# Editing an antibody against a polyketide synthase acyl carrier protein

The target is the polyketide-8 synthase acyl carrier protein from Actinomycetes: MAEITDDIRERVKKIVCDILEVEPAELTETTVYTEEFGADSLAVIEILTALEDTLDVSIDQAEAPRMVSLAGIYDVLAEA

The starting binder is an antibody Fv: VH: EVTLKESGPALVKPTQTLTLTCTFSGFSADTDNFRVGWIRQPPGKALEWLANIYSFDFKYYNPSLKNRLTISKDTSKNQVVLTMTNMDPVDTATYYCARIRRKGIAVWGQGTMVTVSS VL: DIQMTQSPSSLSASVGDRVTITCLASEDINKFLAWYQQKPGKAPKLLIYAASNLQSGVPSRFSGSGSGTDYTLTISSLQPEDFATYYCQQEDYSSLTFGGGTKVEIK

The predicted pose of the binder on its target:
């Protein structure tokens, strides 16, 4: 995915909030949700899988350690 | 309104496989935050978690029972199915399905009593 | 796996008493803990989530507190309808563990 539009950012935030069961207001772009909300590596893999399915992209599971905040997810998606 | 209801046999013989079905309404198995699980309670004893099934077919099992448990979902029927192999009288319990939330399990089925006896 | 040790296993108290039930986790669970009330023949009822948040419709005499490994459910003034068994439950993302239960009997 070469471009991260506002639509993609909103869809990513919705997916992350739904899986973590948090309100959008609790999740800023730099919030490290593995630290703030106790999300473990399995939760990150579920987020990765949901993004692949919803956005129709392929994400290497080796990127999972970078996908612990919205900012990290956007970086990974921009490189895909 | 979210509801769940368990169905299955009331009596199972030792060594047989138990199959339980959880039929739910008020939410869809096709969402990215679907979570349903099974919890049992032997008469007069504590609650014991068995298994969960999440979106994208992620499955989690109680480690002490994982060799005996299989959980699956049928999105077309709004159903979750649990199978438990090699049943024993100690598995006699009320079996509940529930909608699993990190903010607590607010919605439980009514439970179904399963007796394991010759 | 996280172990939950709940105490006492039972207690007797009078209407109006303050009742305290404790739950100890084998490791820090970061307040991901729920409390349930269960009456005979019924499914458990959620009382408290995230250690201290009162579930909608639950009377204000119920409260939860704690952090790290030590958690407490308090009933500030026991009522006749509070005769039940209470369970704590930790919420790991991929697993659940219940405490052994505390049976509260009215004297």
């Amino acid at each position: 995915m070469a471009e991260i539009t506002d639509d993609i950012r909103e869809r990513v935030k919705k997916i992350v909030c739904d899986i973590l069961e948090v309100e959008p207001a609790e999740l800023t772009e730099t919030t490290v949700y593995t630290e703030e909300f106790g999300a473990d590596s399995l939760a990150v893999i579920e987020i990765l899988t949901a993004l692949e399915d919803t956005l129709d992209v392929s994400i290497d599971q080796a990127e999972a350690p970078r996908m612990v905040s919205l900012a990290g997810i956007y970086d990974v998606l921009a490189e895909a | 309104e979210v509801t769940l209801k368990e169905s299955g046999p009331a009596l199972v013989k030792p060594t047989q496989t138990l199959t339980l079905t959880c039929t739910f309404s008020g939410f869809s198995a096709d969402t990215d935050n679907f979570r349903v699980g099974w919890i049992r309670q032997p008469p007069g004893k504590a609650l014991e978690w068995l298994a969960n099934i999440y979106s994208f077919d992620f499955k989690y099992y109680n480690p002490s029972l994982k060799n005996r448990l299989t959980i699956s979902k049928d999105t077309s029927k709004n159903q979750v199915v649990l199978t438990m192999t090699n049943m024993d009288p100690v598995d006699t319990a009320t079996y509940y399905c529930a909608r699993i939330r990190r903010k607590g399990i607010a919605v439980w089925g009514q439970g179904t009593m399963v007796t394991v006896s010759s | 796996d996280i172990q939950m040790t709940q105490s006492p296993s039972s207690l007797s108290a009078s209407v109006g008493d303050r009742v305290t039930i404790t739950c100890l986790a084998s490791e820090d669970i970061n307040k991901f803990l729920a409390w349930y009330q269960q009456k005979p023949g019924k499914a458990p009822k959620l009382l408290i989530y995230a250690a201290s948040n009162l579930q909608s419709g639950v009377p204000s005499r119920f409260s939860g507190s704690g952090s790290g490994t030590d958690y407490t459910l308090t009933i500030s003034s026991l009522q006749p309808e509070d005769f039940a068994t209470y369970y704590c439950q930790q919420e790991d993302y991929s697993s659940l563990t219940f405490g052994g239960g505390t049976k509260v009997e009215i004297k």

The site combines helical residues, including D18, I19, L42, E46 and D53, with loop residues E21 and F37 to D40. Target residues have no prefix, while binder residues carry H: (heavy chain) or L: (light chain) and are numbered sequentially along each chain.

All structures and binding outcomes here are computed, with no experimental support. Each round edits the baseline, the best design so far.

## Round 1: D to R at position L:92

In CDR-L3, L:D92 sits near the similarly charged D40. What does reversing its charge do?

Result: The edit is predicted to diminish binding and is dropped. The variant cannot be placed reliably, so contacts offer no explanation.

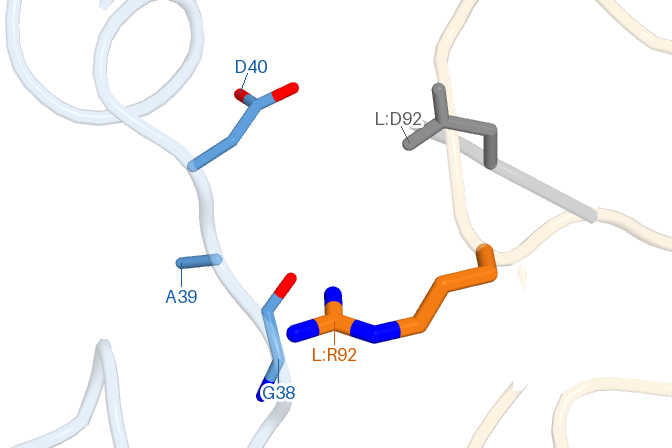
D to R at position L:92, overlaid on the baseline pose near G38, A39 and D40, with the old side chain gray, the new orange and target residues blue. Here and below, any dashes link polar atoms that lie close in one sampled model; the text counts only contacts that most of the models share.

## Round 2: Y to R at position L:93

L:Y93 rests against A43 and E46 and hydrogen-bonds to the latter. How does arginine compare?

Result: Arginine is predicted to be harmful, so tyrosine stays. No dependable pose emerges, though an aromatic ring may fit here better than a flexible, charged chain.

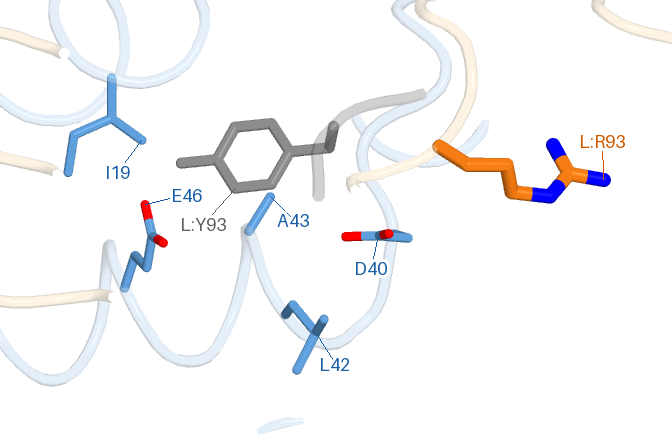
Y to R at position L:93, overlaid on the baseline pose near D40, A43 and E46.

## Round 3: R to H at position H:101

In CDR-H3, H:R101 lies against E21 and forms a salt bridge with it. What happens with histidine?

Result: Predicted binding diminishes, and the baseline stands. The pose is uncertain, but histidine, shorter and mostly neutral, probably cannot replace the salt bridge.

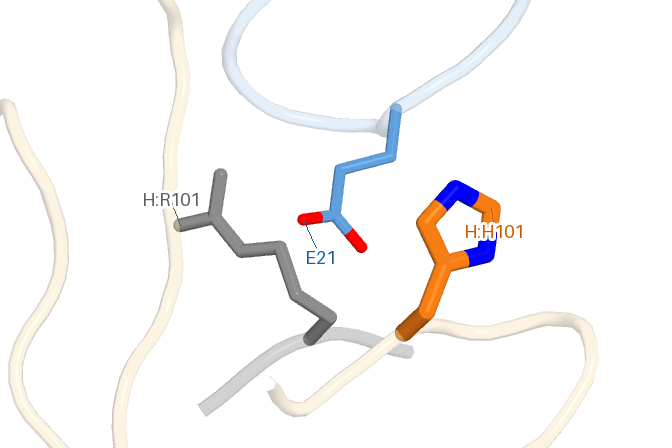
R to H at position H:101, beside E21.

## Round 4: D to I at position H:32

H:D32 in CDR-H1 lies close to another acid, D18. How does isoleucine fare?

Result: The edit is predicted to boost binding and enters the baseline. H:I32 packs against I15 and D18, probably replacing charge repulsion with nonpolar contact.

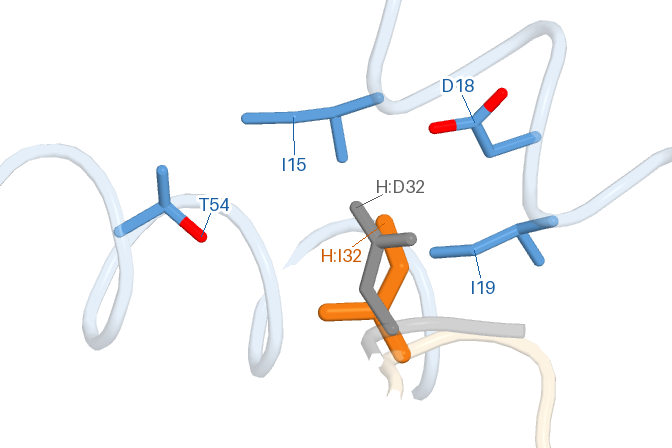
D to I at position H:32, near I15, D18 and I19.

## Round 5: R to Y at position H:35, S to H at position L:94

H:R35 hydrogen-bonds to the I19 backbone and forms a salt bridge with E21, while L:S94 hydrogen-bonds to D40. What do tyrosine and histidine do in their places?

Result: The pair is predicted to be harmful and is set aside. Both new residues hydrogen-bond to E46, and L:H94 packs against L42, A43 and E46. These gains may not repay the lost bonds, especially with L:D92 now near D40.

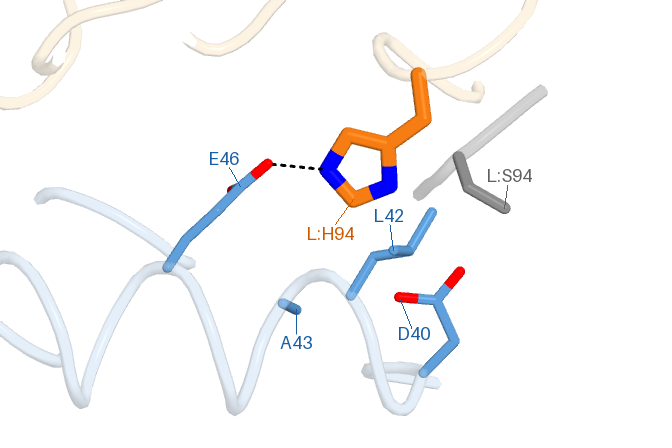
S to H at position L:94, among D40, L42, A43 and E46.

## Round 6: Y to V at position H:60, D to R at position L:92

H:Y60 in CDR-H2 contacts L42 and hydrogen-bonds to E46, while L:D92 grazes G38 and D40. What follows from valine and arginine?

Result: Together they are predicted to boost binding greatly, and both are kept. L:R92 packs against G38, and H:V60 only brushes L42. H:R35 gains a salt bridge to E46, H:Y54 meets L42 and H:I32 reaches A50, while L:Y93 loses its A43 packing and E46 bond.

The same arginine fares poorly alone in round 1, so its value may depend on its surroundings. Neither edit can take sole credit.

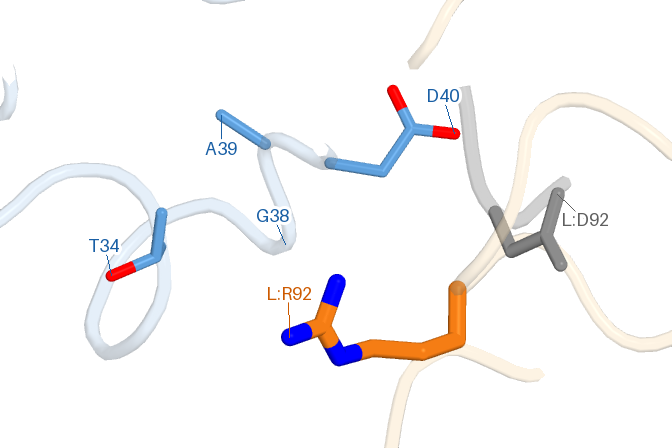
D to R at position L:92, near T34, G38 and D40.

## Round 7: R to H at position H:102, S to L at position L:94

H:R102 contacts L20 and E21, bonds to E21 through its own backbone, and hydrogen-bonds to the F37 and G38 backbones. L:S94 bonds to D40 and touches L42. How do histidine and leucine compare?

Result: Predicted binding diminishes sharply, and neither edit is kept. There is no trustworthy pose, but lost hydrogen bonds to the target's loops, from either position, are a plausible cause.

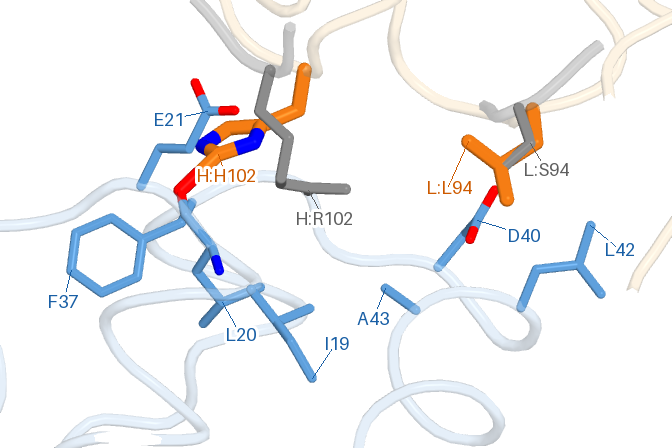
R to H at position H:102 and S to L at position L:94, with E21, F37, D40 and L42.

## Round 8: F to L at position H:56

H:F56 in CDR-H2 covers T49, A50 and D53. What changes with leucine?

Result: The edit is predicted to be harmful, leaving the baseline unchanged. Leucine retains T49 and A50 but loses D53, suggesting that the broader ring covers this helix better.

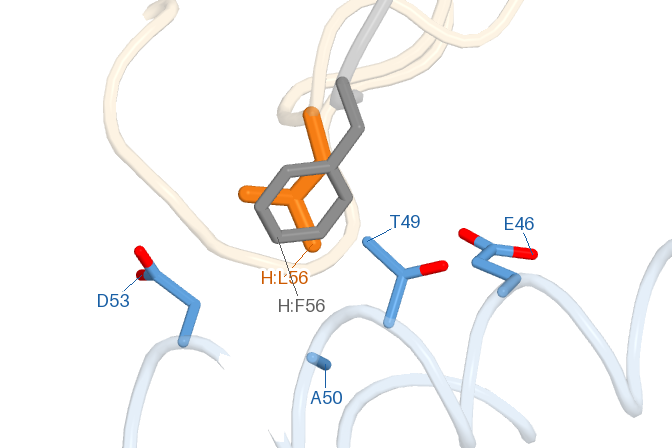
F to L at position H:56, facing T49, A50 and D53.

## Round 9: F to L at position H:58, I to N at position H:100

H:F58 lies across L42, I45, E46 and T49, while H:I100 skims E21. What do leucine and asparagine bring?

Result: The pair is predicted to diminish binding and is discarded. H:L58 loses T49, H:N100 makes no lasting contact, and H:R102 loses its backbone bond to E21. A disturbed CDR-H3 may contribute, although neither edit is isolated.

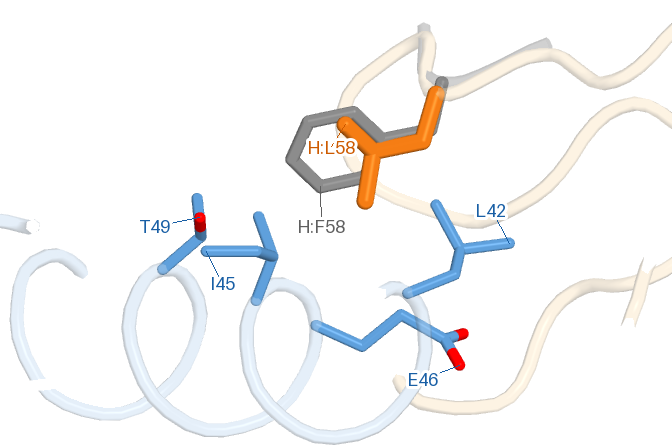
F to L at position H:58, with L42, I45, E46 and T49.

## Round 10: N to H at position H:33

H:N33 in CDR-H1 hydrogen-bonds to the D18 backbone. How does histidine fare there?

Result: Histidine is predicted to be harmful, so asparagine remains. H:H33 touches D18 and hydrogen-bonds to it, but the bond to its backbone is gone. That bond may position the CDR better.

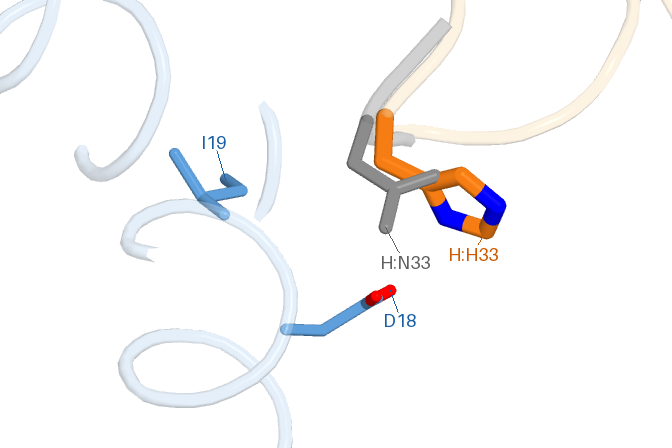
N to H at position H:33, beside D18 and I19.

## Round 11: I to D at position H:32, N to Q at position H:33

H:I32 nestles among I15, D18, I19 and A50, and H:N33 holds the D18 backbone. What happens with aspartate and glutamine?

Result: The edits are predicted to diminish binding greatly and are dropped. H:D32 only grazes I19 and A50, and H:Q33 touches D18 without the backbone bond. Both losses probably matter.

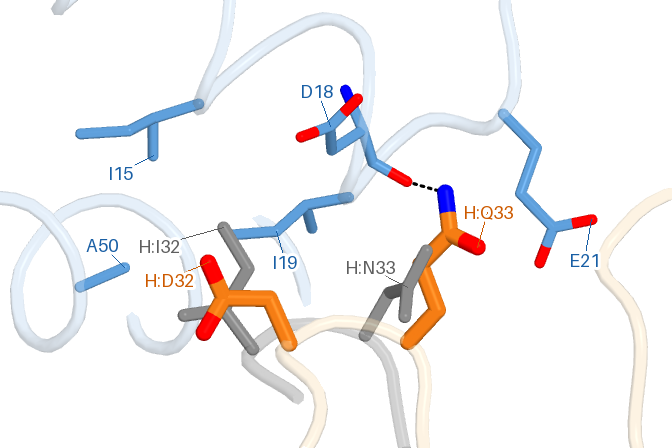
I to D at position H:32 and N to Q at position H:33, near I15, D18, I19 and A50.

## Round 12: I to D at position H:32, A to G at position H:106

H:I32 occupies the same largely nonpolar patch, while H:A106 in CDR-H3 has no stable target contact. What do aspartate and glycine do?

Result: This pair is predicted to be very harmful, and the baseline holds. H:D32 contacts A50 but sits near the acidic D53, and H:G106 makes no lasting contact. With rounds 4 and 11, this points to the aspartate, though glycine could also loosen its loop.

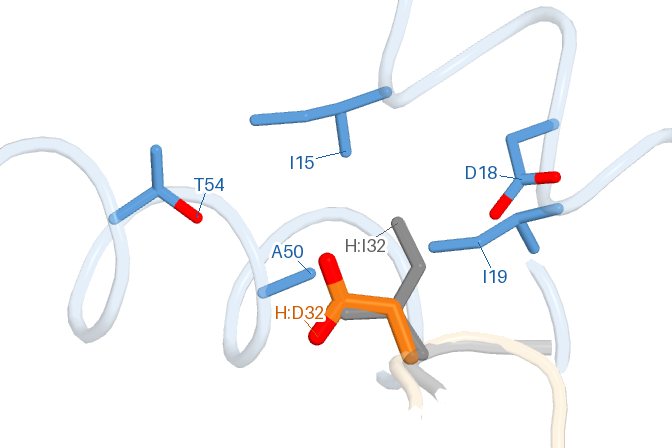
I to D at position H:32, among I15, D18, I19 and A50.

## Round 13: S to R at position H:55, F to L at position H:58

H:S55 has no regular partner on the target, while H:F58 spans L42, I45, E46 and T49. How do arginine and leucine compare?

Result: The combination is predicted to be helpful and becomes the baseline. H:R55 brushes D53, H:L58 retains I45 and E46, H:V60 settles against L42, and L:Y93 meets D40. Attraction between H:R55 and D53 may help, but their contact is marginal and neither edit is tested alone.

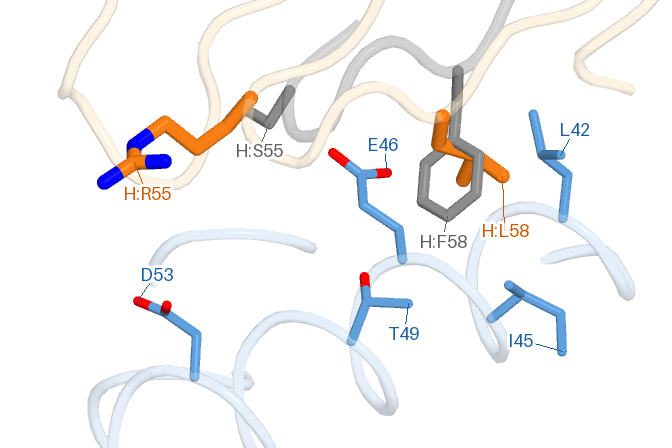
S to R at position H:55 and F to L at position H:58, with I45, E46, T49 and D53.

## Round 14: Y to H at position L:93, S to I at position L:94

L:Y93 leans on D40. L:S94 bonds to D40 through both backbone and side chain, and touches L42. What follows from histidine and isoleucine?

Result: Predicted binding diminishes, so neither is retained. H:R55 and H:L58 remain in the baseline. L:H93 scarcely reaches D40, and L:I94 keeps only L42, suggesting that a weaker hold on D40 is responsible.

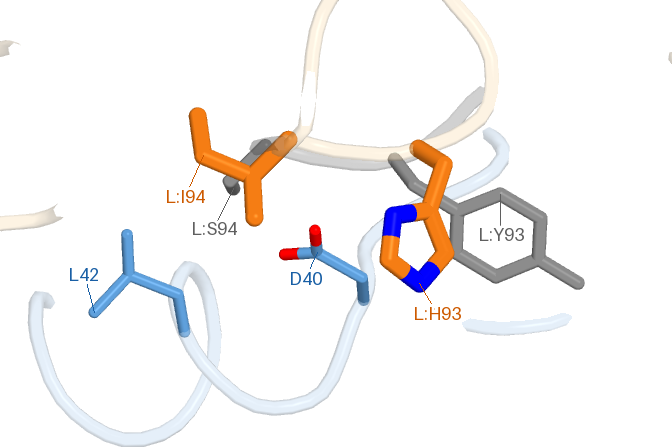
Y to H at position L:93 and S to I at position L:94, beside D40 and L42.

## Round 15: N to Q at position L:30, S to E at position L:94

L:N30 in CDR-L1 lightly touches E35, while L:S94 engages D40 and L42. What changes with glutamine and glutamate?

Result: The pair is predicted to be harmful and is not kept. L:Q30 has no stable contact. L:E94 preserves the backbone bond and L42 packing, but brings negative charge near D40 and E46, probably causing repulsion.

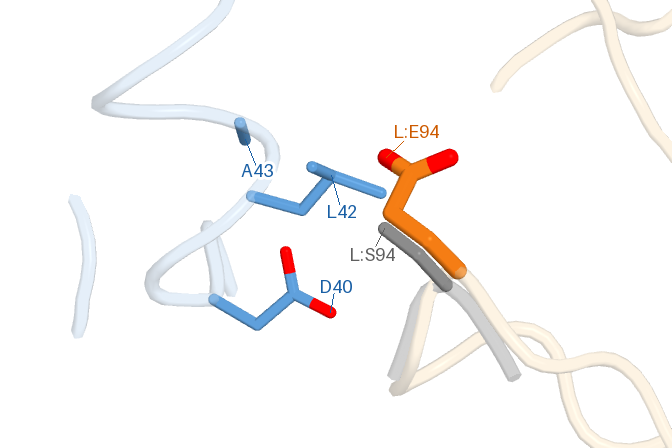
S to E at position L:94, near D40, L42 and A43.

## The best design and what the target wants

The round 13 design ranks highest, with predicted binding far better than at the start. It carries H:I32, H:R55, H:L58, H:V60 and L:R92: VH: EVTLKESGPALVKPTQTLTLTCTFSGFSADTINFRVGWIRQPPGKALEWLANIYRFDLKVYNPSLKNRLTISKDTSKNQVVLTMTNMDPVDTATYYCARIRRKGIAVWGQGTMVTVSS VL: DIQMTQSPSSLSASVGDRVTITCLASEDINKFLAWYQQKPGKAPKLLIYAASNLQSGVPSRFSGSGSGTDYTLTISSLQPEDFATYYCQQERYSSLTFGGGTKVEIK

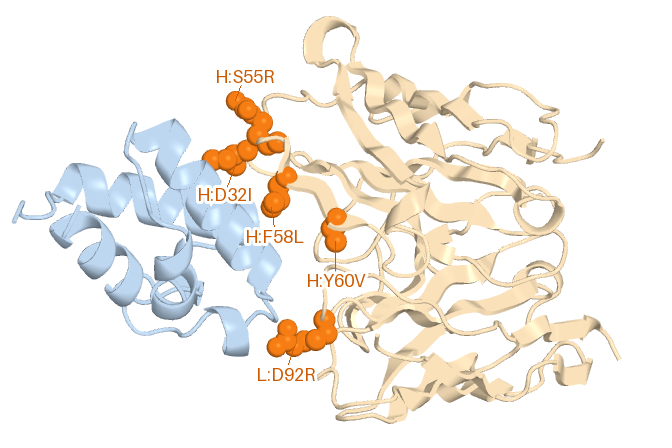
The final complex, with the target pale blue, the binder pale orange and side chains that differ from the start as orange spheres.

The predictions favor positive charge facing this acidic site. H:R35 pairs with E21 and E46, H:R101 pairs with E21, and H:R102 reaches the F37 and G38 backbones. They also favor a hydrophobic side chain at H:32 near I19, an aromatic ring at H:56, and small hydrogen-bonding residues at H:33 and L:94 for D18 and D40, respectively. H:V60 with L:R92, and H:R55 with H:L58, are supported only as pairs.

The predictions argue against acids at H:32 and probably L:94, histidine at H:33 or H:101, and replacing L:Y93. Replacing H:R35 or H:R102, or enlarging L:S94, also looks unfavorable, though that evidence comes from paired edits.